# Shaping a nanobody against an HPr family phosphocarrier protein

A positively charged lysine sits on a target loop, in a site that also holds acidic side chains and a hydrophobic helical patch. The target is an HPr family phosphocarrier protein from a Xanthomonadales bacterium.

Target sequence: MPSKRVTIRNEFGLHARPATKLVECANRFDCEVRLSNGRRTVDGKSIMALLTLAAAPGMEVLLETHGNDEQRALEELESLIASGFGDPDP

Starting nanobody: QVQLVESGGGLVQPGGSLRLSCVASGFTVSTYSMNWFRQAPGKEREFVAGVIDLLGSTYYADSVKGRFTVSRDDAKNTVYLQMNSLKPEDTGVYYCKRSSALSFTSLWGQGTQVTVSS

Co-folded model of the target and the binder:
């Protein structure tokens, strides 16, 4: 199960807009996507689950993928997170 | 028994419209992200459109933006794909997919054929 530690760098953390972008990206792949903050692990394909993670700016999370597209999903999700989810925060 | 059943496919002329339905059994569609994929002969399945689980917001592949609309009817436990301005390139088998949440496998329907030809 490939994994990567990634840092949330968005000014306001993993709020509804970046969480939506993450779900949209994750749902393009046929694999499980998990994010963990050391206390809980949430489904990266569920907006409800992601919002409960409450990842603040500067927080490191563990990104894990497992399944048919696991490596591509990991790379694209890591790139999305590293870019600040592609959009300026509103 | 959990399952997804697609319907509404058919033969249509370029510029025409079709509405696909995906009826879910054994689970509540609003608790999962629901997606449409399509597969043309000899090609890999590709993402078409999706509805996000909590917000119900929709998102689309660039090739269908402005022409296709995905929607969800929670009372009927059904996801729809309204396809307008159809092109020959839209030809393929359309699959409804529930995103994986608890296992490594996705739930797929059997598919419905869409053929756009004069």
């Amino acid at each position: 199960m490939p994994s990567k530690r990634v840092t949330i760098r968005n000014e306001f953390g993993l709020h509804a807009r970046p969480a939506t972008k993450l779900v949209e990206c994750a749902n393009r792949f046929d694999c499980e996507v998990r994010l963990s903050n050391g206390r809980r692990t949430v489904d990266g394909k569920s907006i409800m689950a992601l919002l409960t993670l409450a990842a603040a700016p500067g927080m490191e999370v563990l990104l894990e993928t497992h399944g048919n597209d696991e490596q591509r999903a990991l790379e694209e999700l890591e790139s999305l997170i590293a870019s600040g989810f592609g959009d300026p925060d509103p | 028994q959990v399952q997804l059943v697609e319907s509404g496919g058919g033969l249509v002329q370029p510029g025409g419209s079709l509405r696909l339905s995906c009826v879910a059994s054994g689970f509540t569609v609003s608790t999962y992200s629901m997606n449409w994929f399509r597969q043309a002969p000899g090609k890999e399945r590709e993402f078409v459109a999706g509805v996000i689980d909590l917000l119900g917001s929709t998102y689309y592949a660039d090739s269908v933006k402005g022409r296709f609309t995905v929607s969800r009817d929670d009372a009927k436990n059904t996801v729809y794909l309204q396809m307008n301005s159809l092109k020959p390139e839209d030809t393929g088998v359309y699959y409804c997919k529930r995103s994986s949440a608890l296992s490594f496998t996705s739930l797929w329907g059997q598919g419905t054929q869409v053929t756009v030809s004069s």

All structures here are predicted, and every binding outcome is computed from them rather than measured. Residues are numbered sequentially along each chain, not by an antibody scheme. Substitutions are always in the binder, whose binding loops are CDR1, CDR2 and CDR3. Each variant is built from the best design so far and compared with it.

## Around the target's N27

What does I52R/Y59F, a pair of substitutions in CDR2, do to the starting design?

It is predicted to weaken binding greatly. The binder's I52 rests against target T20, V23 and I47, while its Y59 lies against target E24 and hydrogen-bonds to N27. The variant has no reliable placement on the target, so its contacts are unknown. A charged arginine may suit the largely hydrophobic patch poorly, and phenylalanine lacks the hydroxyl for that hydrogen bond, but the effects cannot be separated.

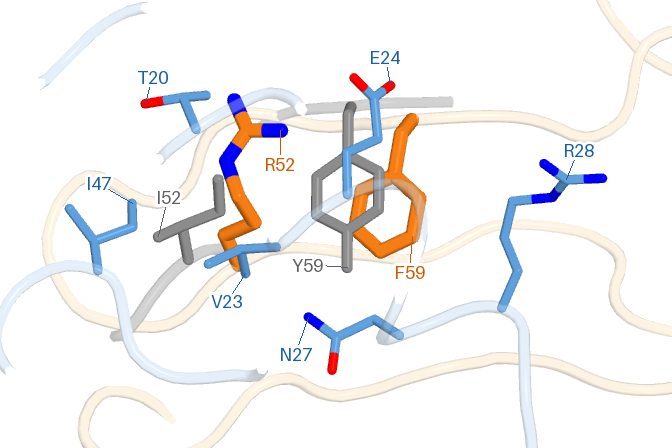
I52R/Y59F is shown near target T20, V23, E24, N27, R28 and I47, with old side chains gray, new ones orange and target residues blue. Dashes in these pictures mark polar contacts in a single prediction; a bond that most other predictions lack is treated as absent in the text.

How does N35S, which shortens a polar side chain in CDR1, fare?

Predicted affinity rises, and N35S is carried forward. The asparagine only grazes target N27, and the serine makes no consistent contact. Binder S33 and Y59 lose their hydrogen bonds to N27, and binder I52 loses touch with target T20. These contacts do not explain the gain.

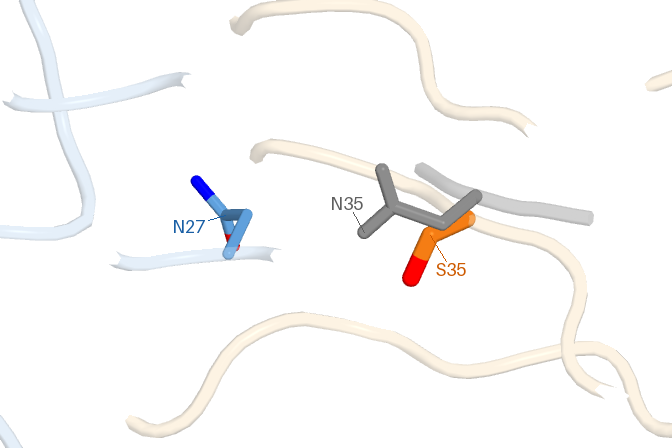
N35S is shown beside target N27.

What follows from S99K/T105Y in CDR3?

Predicted affinity falls steeply. Beforehand, binder S99 sits against target K45 and binder T105 just brushes target E32; afterward, no dependable bound arrangement emerges. A lysine beside K45 could be repelled, though the bulk of the new tyrosine could also be responsible.

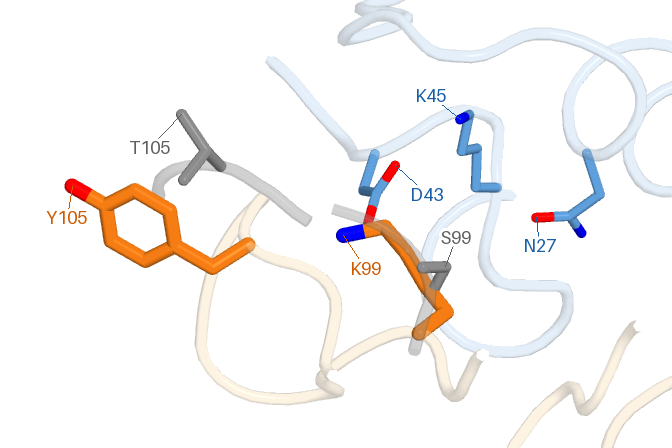
S99K/T105Y is shown with target N27, D43 and K45.

## CDR2, CDR1 and the target's helices

How does the design respond to D53L/Y59K in CDR2?

The pair is predicted to diminish binding severely. Binder D53 hydrogen-bonds to target S46 and the backbone of I47, and binder Y59 leans on target E24. The variant cannot be placed with confidence. Leucine's side chain cannot form the aspartate's hydrogen bonds, a plausible cost, although Y59K may contribute too.

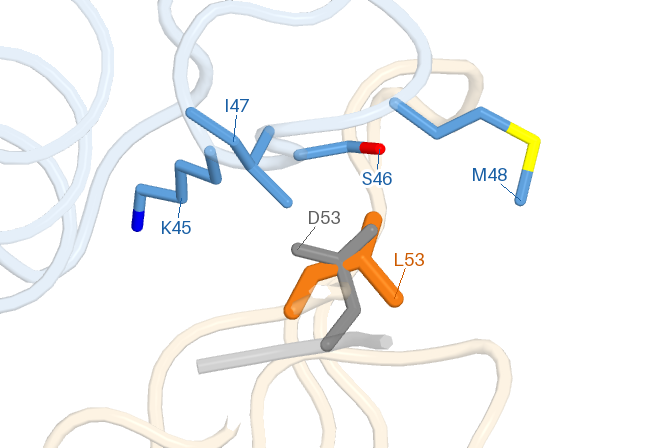
D53L is shown with target K45, S46, I47 and M48, with the variant laid onto the earlier design's pose.

What happens when I52A trims this CDR2 side chain to a methyl group?

Binding is predicted to weaken. The isoleucine touches target V23, E24 and I47, whereas alanine reaches only I47. Elsewhere, binder F47 and D53 gain contacts, but K97 and L102 lose some, and binder E44 approaches the like-charged target D69. Alanine is probably too small to cover the helical patch.

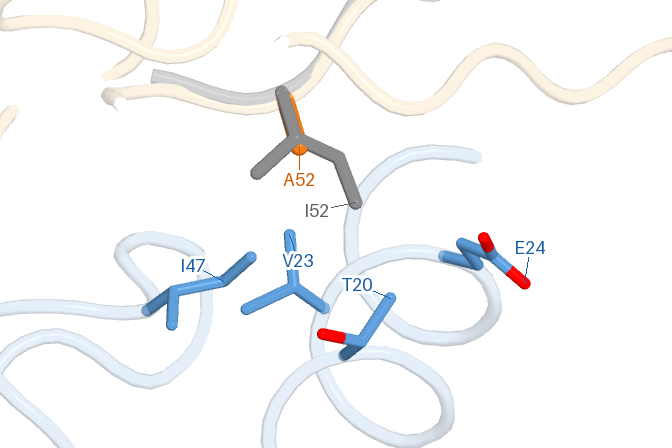
I52A is shown with target T20, V23, E24 and I47.

And what of I52L, which keeps the size but moves the branch point?

Predicted affinity falls. Leucine meets the same target residues, V23, E24 and I47. Binder D53 and Y59 gain hydrogen bonds, while binder L102 loses contact with target D43. The contacts give no clear explanation, but the position may prefer a side chain that branches next to the backbone, as isoleucine does.

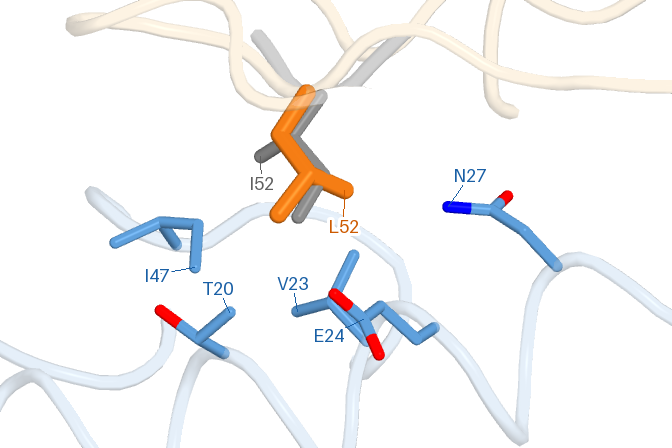
I52L is shown with target T20, V23, E24, N27 and I47.

Where does Y59P, in CDR2, leave the design?

It is predicted to diminish binding. Proline touches target E24 just as tyrosine does, and binder F47, I52 and D53 pick up contacts, but binder L102 parts from target R34 and D43. Proline's constrained backbone, or the loss of the aromatic ring, may shift how the nanobody sits.

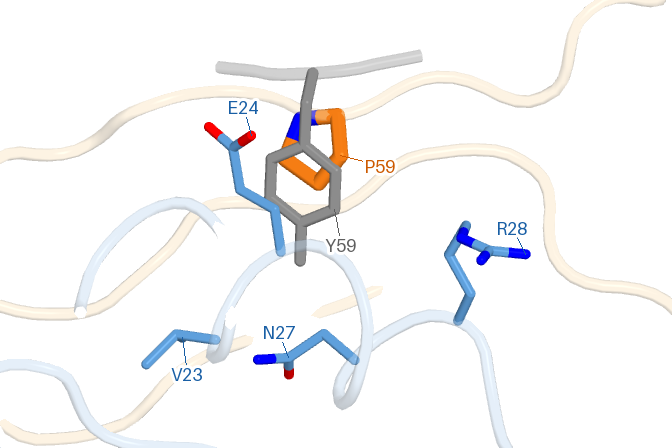
Y59P is shown with target V23, E24, N27 and R28.

What is the effect of S33Y in CDR1?

Predicted affinity drops sharply. The serine hydrogen-bonds to the backbone of target K45, and with tyrosine the modelled complex becomes unreliable. A serine that reaches the target's backbone must lie close to it, so there is probably no room for a ring.

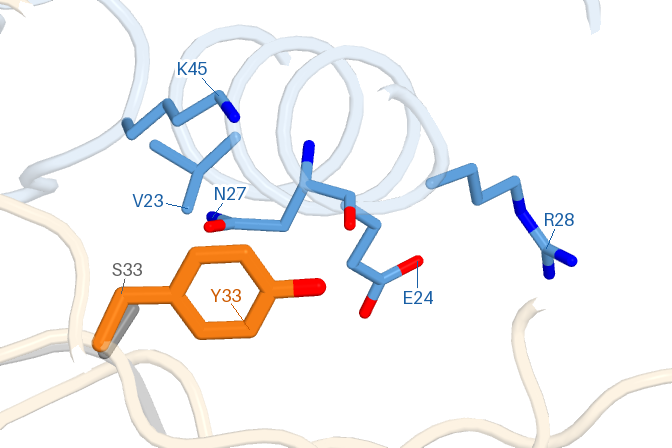
S33Y is shown with target V23, E24, N27, R28 and K45, with the variant laid onto the earlier design's pose.

## CDR3 at the strands, CDR2 at the helices

How does S57R/L102Y, spanning CDR2 and CDR3, turn out?

This variant is predicted to weaken binding greatly, and its position on the target is uncertain. Binder S57 has no regular partner beforehand, while binder L102 nestles against target R34, V42 and D43. Tyrosine may fit that surface poorly, or the long arginine may intrude on the interface; neither is tested alone.

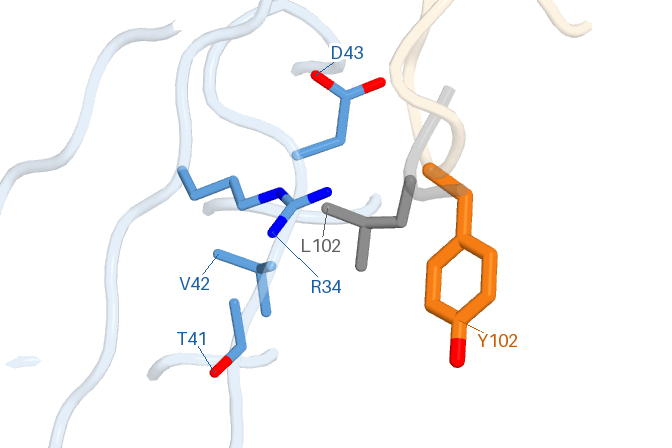
L102Y is shown with target R34, T41, V42 and D43, with the variant laid onto the earlier design's pose.

What comes of A101G/S103P in CDR3?

The pair is predicted to boost binding and joins N35S in the best design so far. Binder A101 only skims target E32 and D43, whereas G101 hydrogen-bonds to D43 through its backbone. Position 103 has no stable contact in either design. Nearby, binder S99 shifts from target K45 to N27, binder S100 meets K45, and binder L102 reaches E32. Glycine's freedom and proline's rigidity may together reshape the loop, so neither earns sole credit.

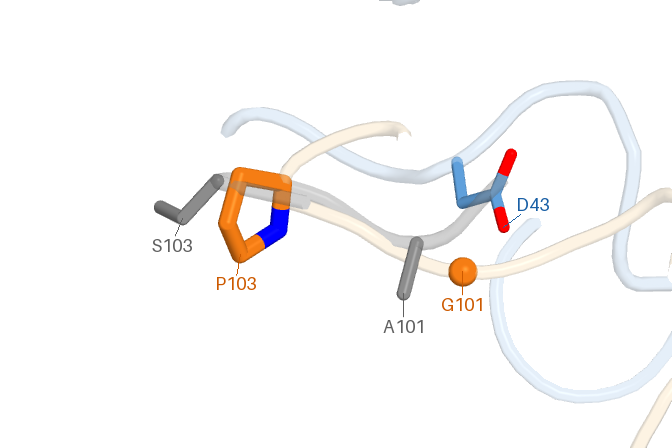
A101G/S103P is shown beside target D43.

What does I52T, which brings a hydroxyl into CDR2, do?

It is predicted to strengthen binding and is kept. Threonine preserves the isoleucine's contacts with target V23 and I47. Hydrogen bonds appear from binder S33 to target N27 and from binder S57 to target E24, and binder D53 settles against I47, though some CDR3 contacts fade. Unlike alanine and leucine, threonine shares isoleucine's branching at the beta carbon, and its smaller size may let its neighbors approach the target.

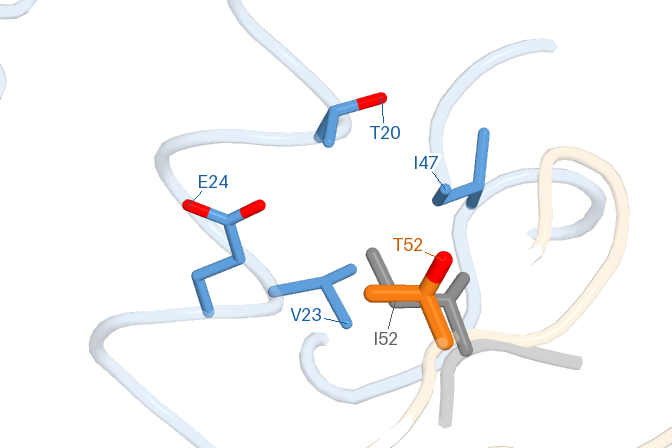
I52T is shown with target T20, V23, E24 and I47.

## CDR1 and CDR3 around the target's N27 and K45

How does S33G/G101A, in CDR1 and CDR3, compare with the best design so far?

Predicted affinity falls a long way. Glycine at 33 gives up the serine's hydrogen bonds to target N27 and the K45 backbone. Alanine at 101 loses the glycine's backbone hydrogen bonds to target V33 and D43, keeping only a faint touch on D43. New contacts from binder S99 and F104 apparently do not compensate, and either substitution could account for the decline.

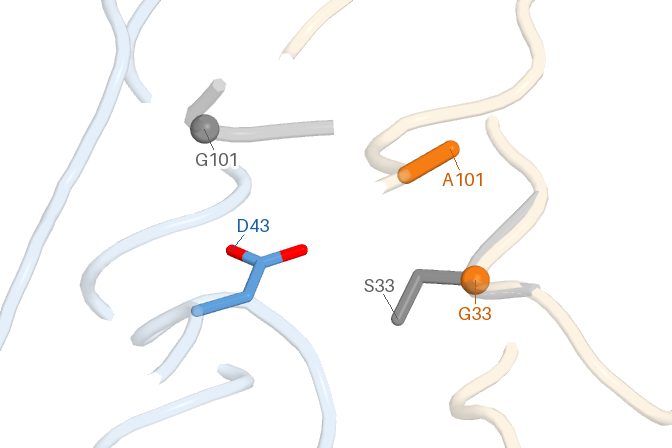
G101A, made together with S33G, is shown near target D43, with the old binder laid onto the new pose.

What results from S35N/S100E, which restores the CDR1 asparagine and adds an acid to CDR3?

Predicted affinity rises, and both substitutions are carried forward. Where S35 hardly reaches target N27, N35 rests against it and forms a hydrogen bond. Position 100 trades a hydrogen bond to target D43 for contact with E32 and a salt bridge to K45. There are costs: E100 lies near the like-charged target D30, binder K97 loses its salt bridge to D30, and binder Y59 and G101 lose hydrogen bonds to target N27 and V33, respectively. Pairing with K45 plausibly helps, but N35 may also contribute in this altered setting, despite serine's earlier advantage.

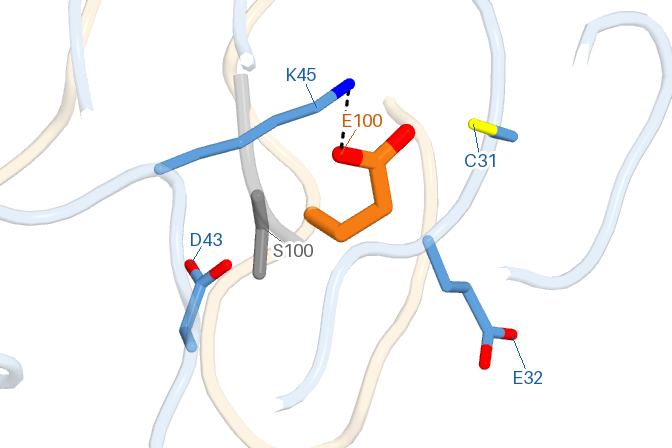
S100E is shown with target C31, E32, D43 and K45.

What happens when N35F puts an aromatic ring in CDR1?

Binding is predicted to weaken drastically, and no trustworthy complex emerges. Phenylalanine cannot reproduce the asparagine's hydrogen bond to target N27. Since serine is tolerated earlier without that bond, crowding by the ring seems the likelier cause.

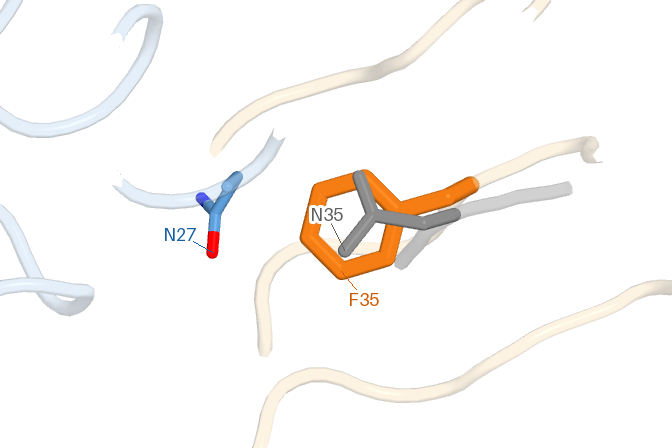
N35F is shown beside target N27.

How does N35G/E100L, in CDR1 and CDR3, fare?

It is predicted to diminish binding greatly. Glycine loses contact with target N27, and leucine still touches target E32 but no longer engages K45. Binder Y59 regains its hydrogen bond to N27 and binder K97 its salt bridge to target D30, while binder E44 nears the like-charged target D69. The losses at N27 and K45 may both matter.

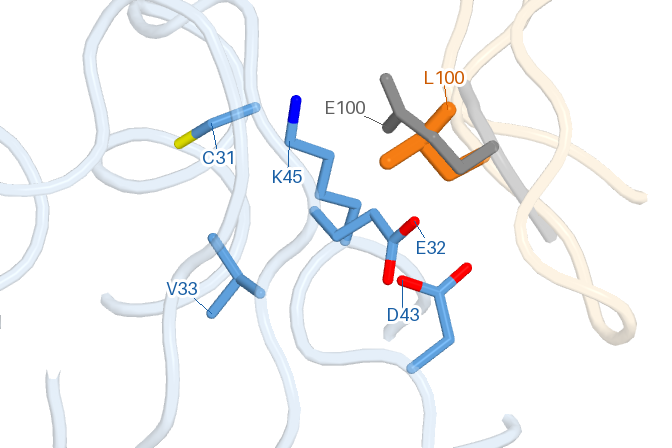
E100L is shown with target C31, E32, V33, D43 and K45.

What is the effect of K97Y at the base of CDR3?

Predicted affinity falls sharply. Locally the exchange looks attractive, since a lysine near the like-charged target K45 becomes a tyrosine that hydrogen-bonds to it. Binder S99 also gains a hydrogen bond to target N27. However, binder E100 moves away from target D30 and loses its contact and salt bridge with K45, suggesting that tyrosine displaces a more valuable partner.

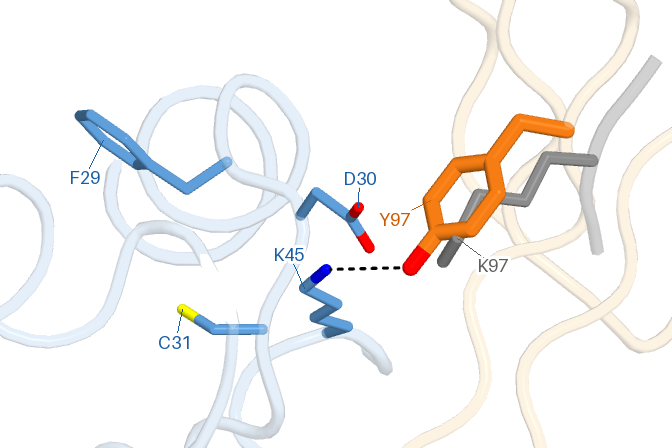
K97Y is shown with target F29, D30, C31 and K45.

## The whole interface

The best design overall is the one produced by S35N/S100E. With position 35 back to asparagine, it differs from the start by I52T/S100E/A101G/S103P, and it is predicted to bind far more strongly.

Final nanobody: QVQLVESGGGLVQPGGSLRLSCVASGFTVSTYSMNWFRQAPGKEREFVAGVTDLLGSTYYADSVKGRFTVSRDDAKNTVYLQMNSLKPEDTGVYYCKRSEGLPFTSLWGQGTQVTVSS

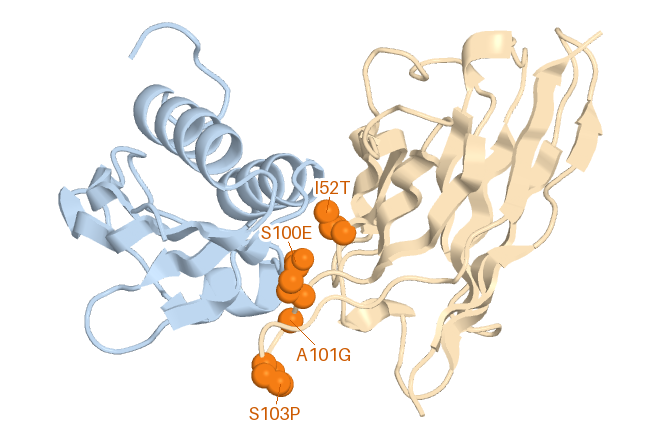
The final complex is shown with the target pale blue, the binder pale orange and the side chains that differ from the start as orange spheres.

At the target's helices, the predictions favor a beta-branched residue at binder position 52, with threonine ahead of isoleucine, against target V23 and I47. Beside it, binder D53 hydrogen-bonds to target S46 and the backbone of I47 and M48. Binder L54 and L55, which are never varied, cover target I47, while binder S57 and Y59 engage target E24.

In CDR1, the predictions favor small polar side chains: S33 and N35 both hydrogen-bond to target N27, and S33 also reaches the K45 backbone. In CDR3, they favor E100 paired with target K45, K97 retained, and G101 with P103, a combination that presents the loop's backbone to target D43.

The predictions argue against aromatic rings at binder positions 33, 35 and 97, alanine or leucine at 52, and proline at 59. Long basic side chains at 52, 57, 59 and 99, and leucine in place of the acids at 53 and 100, also merit caution, though each appears only alongside another substitution.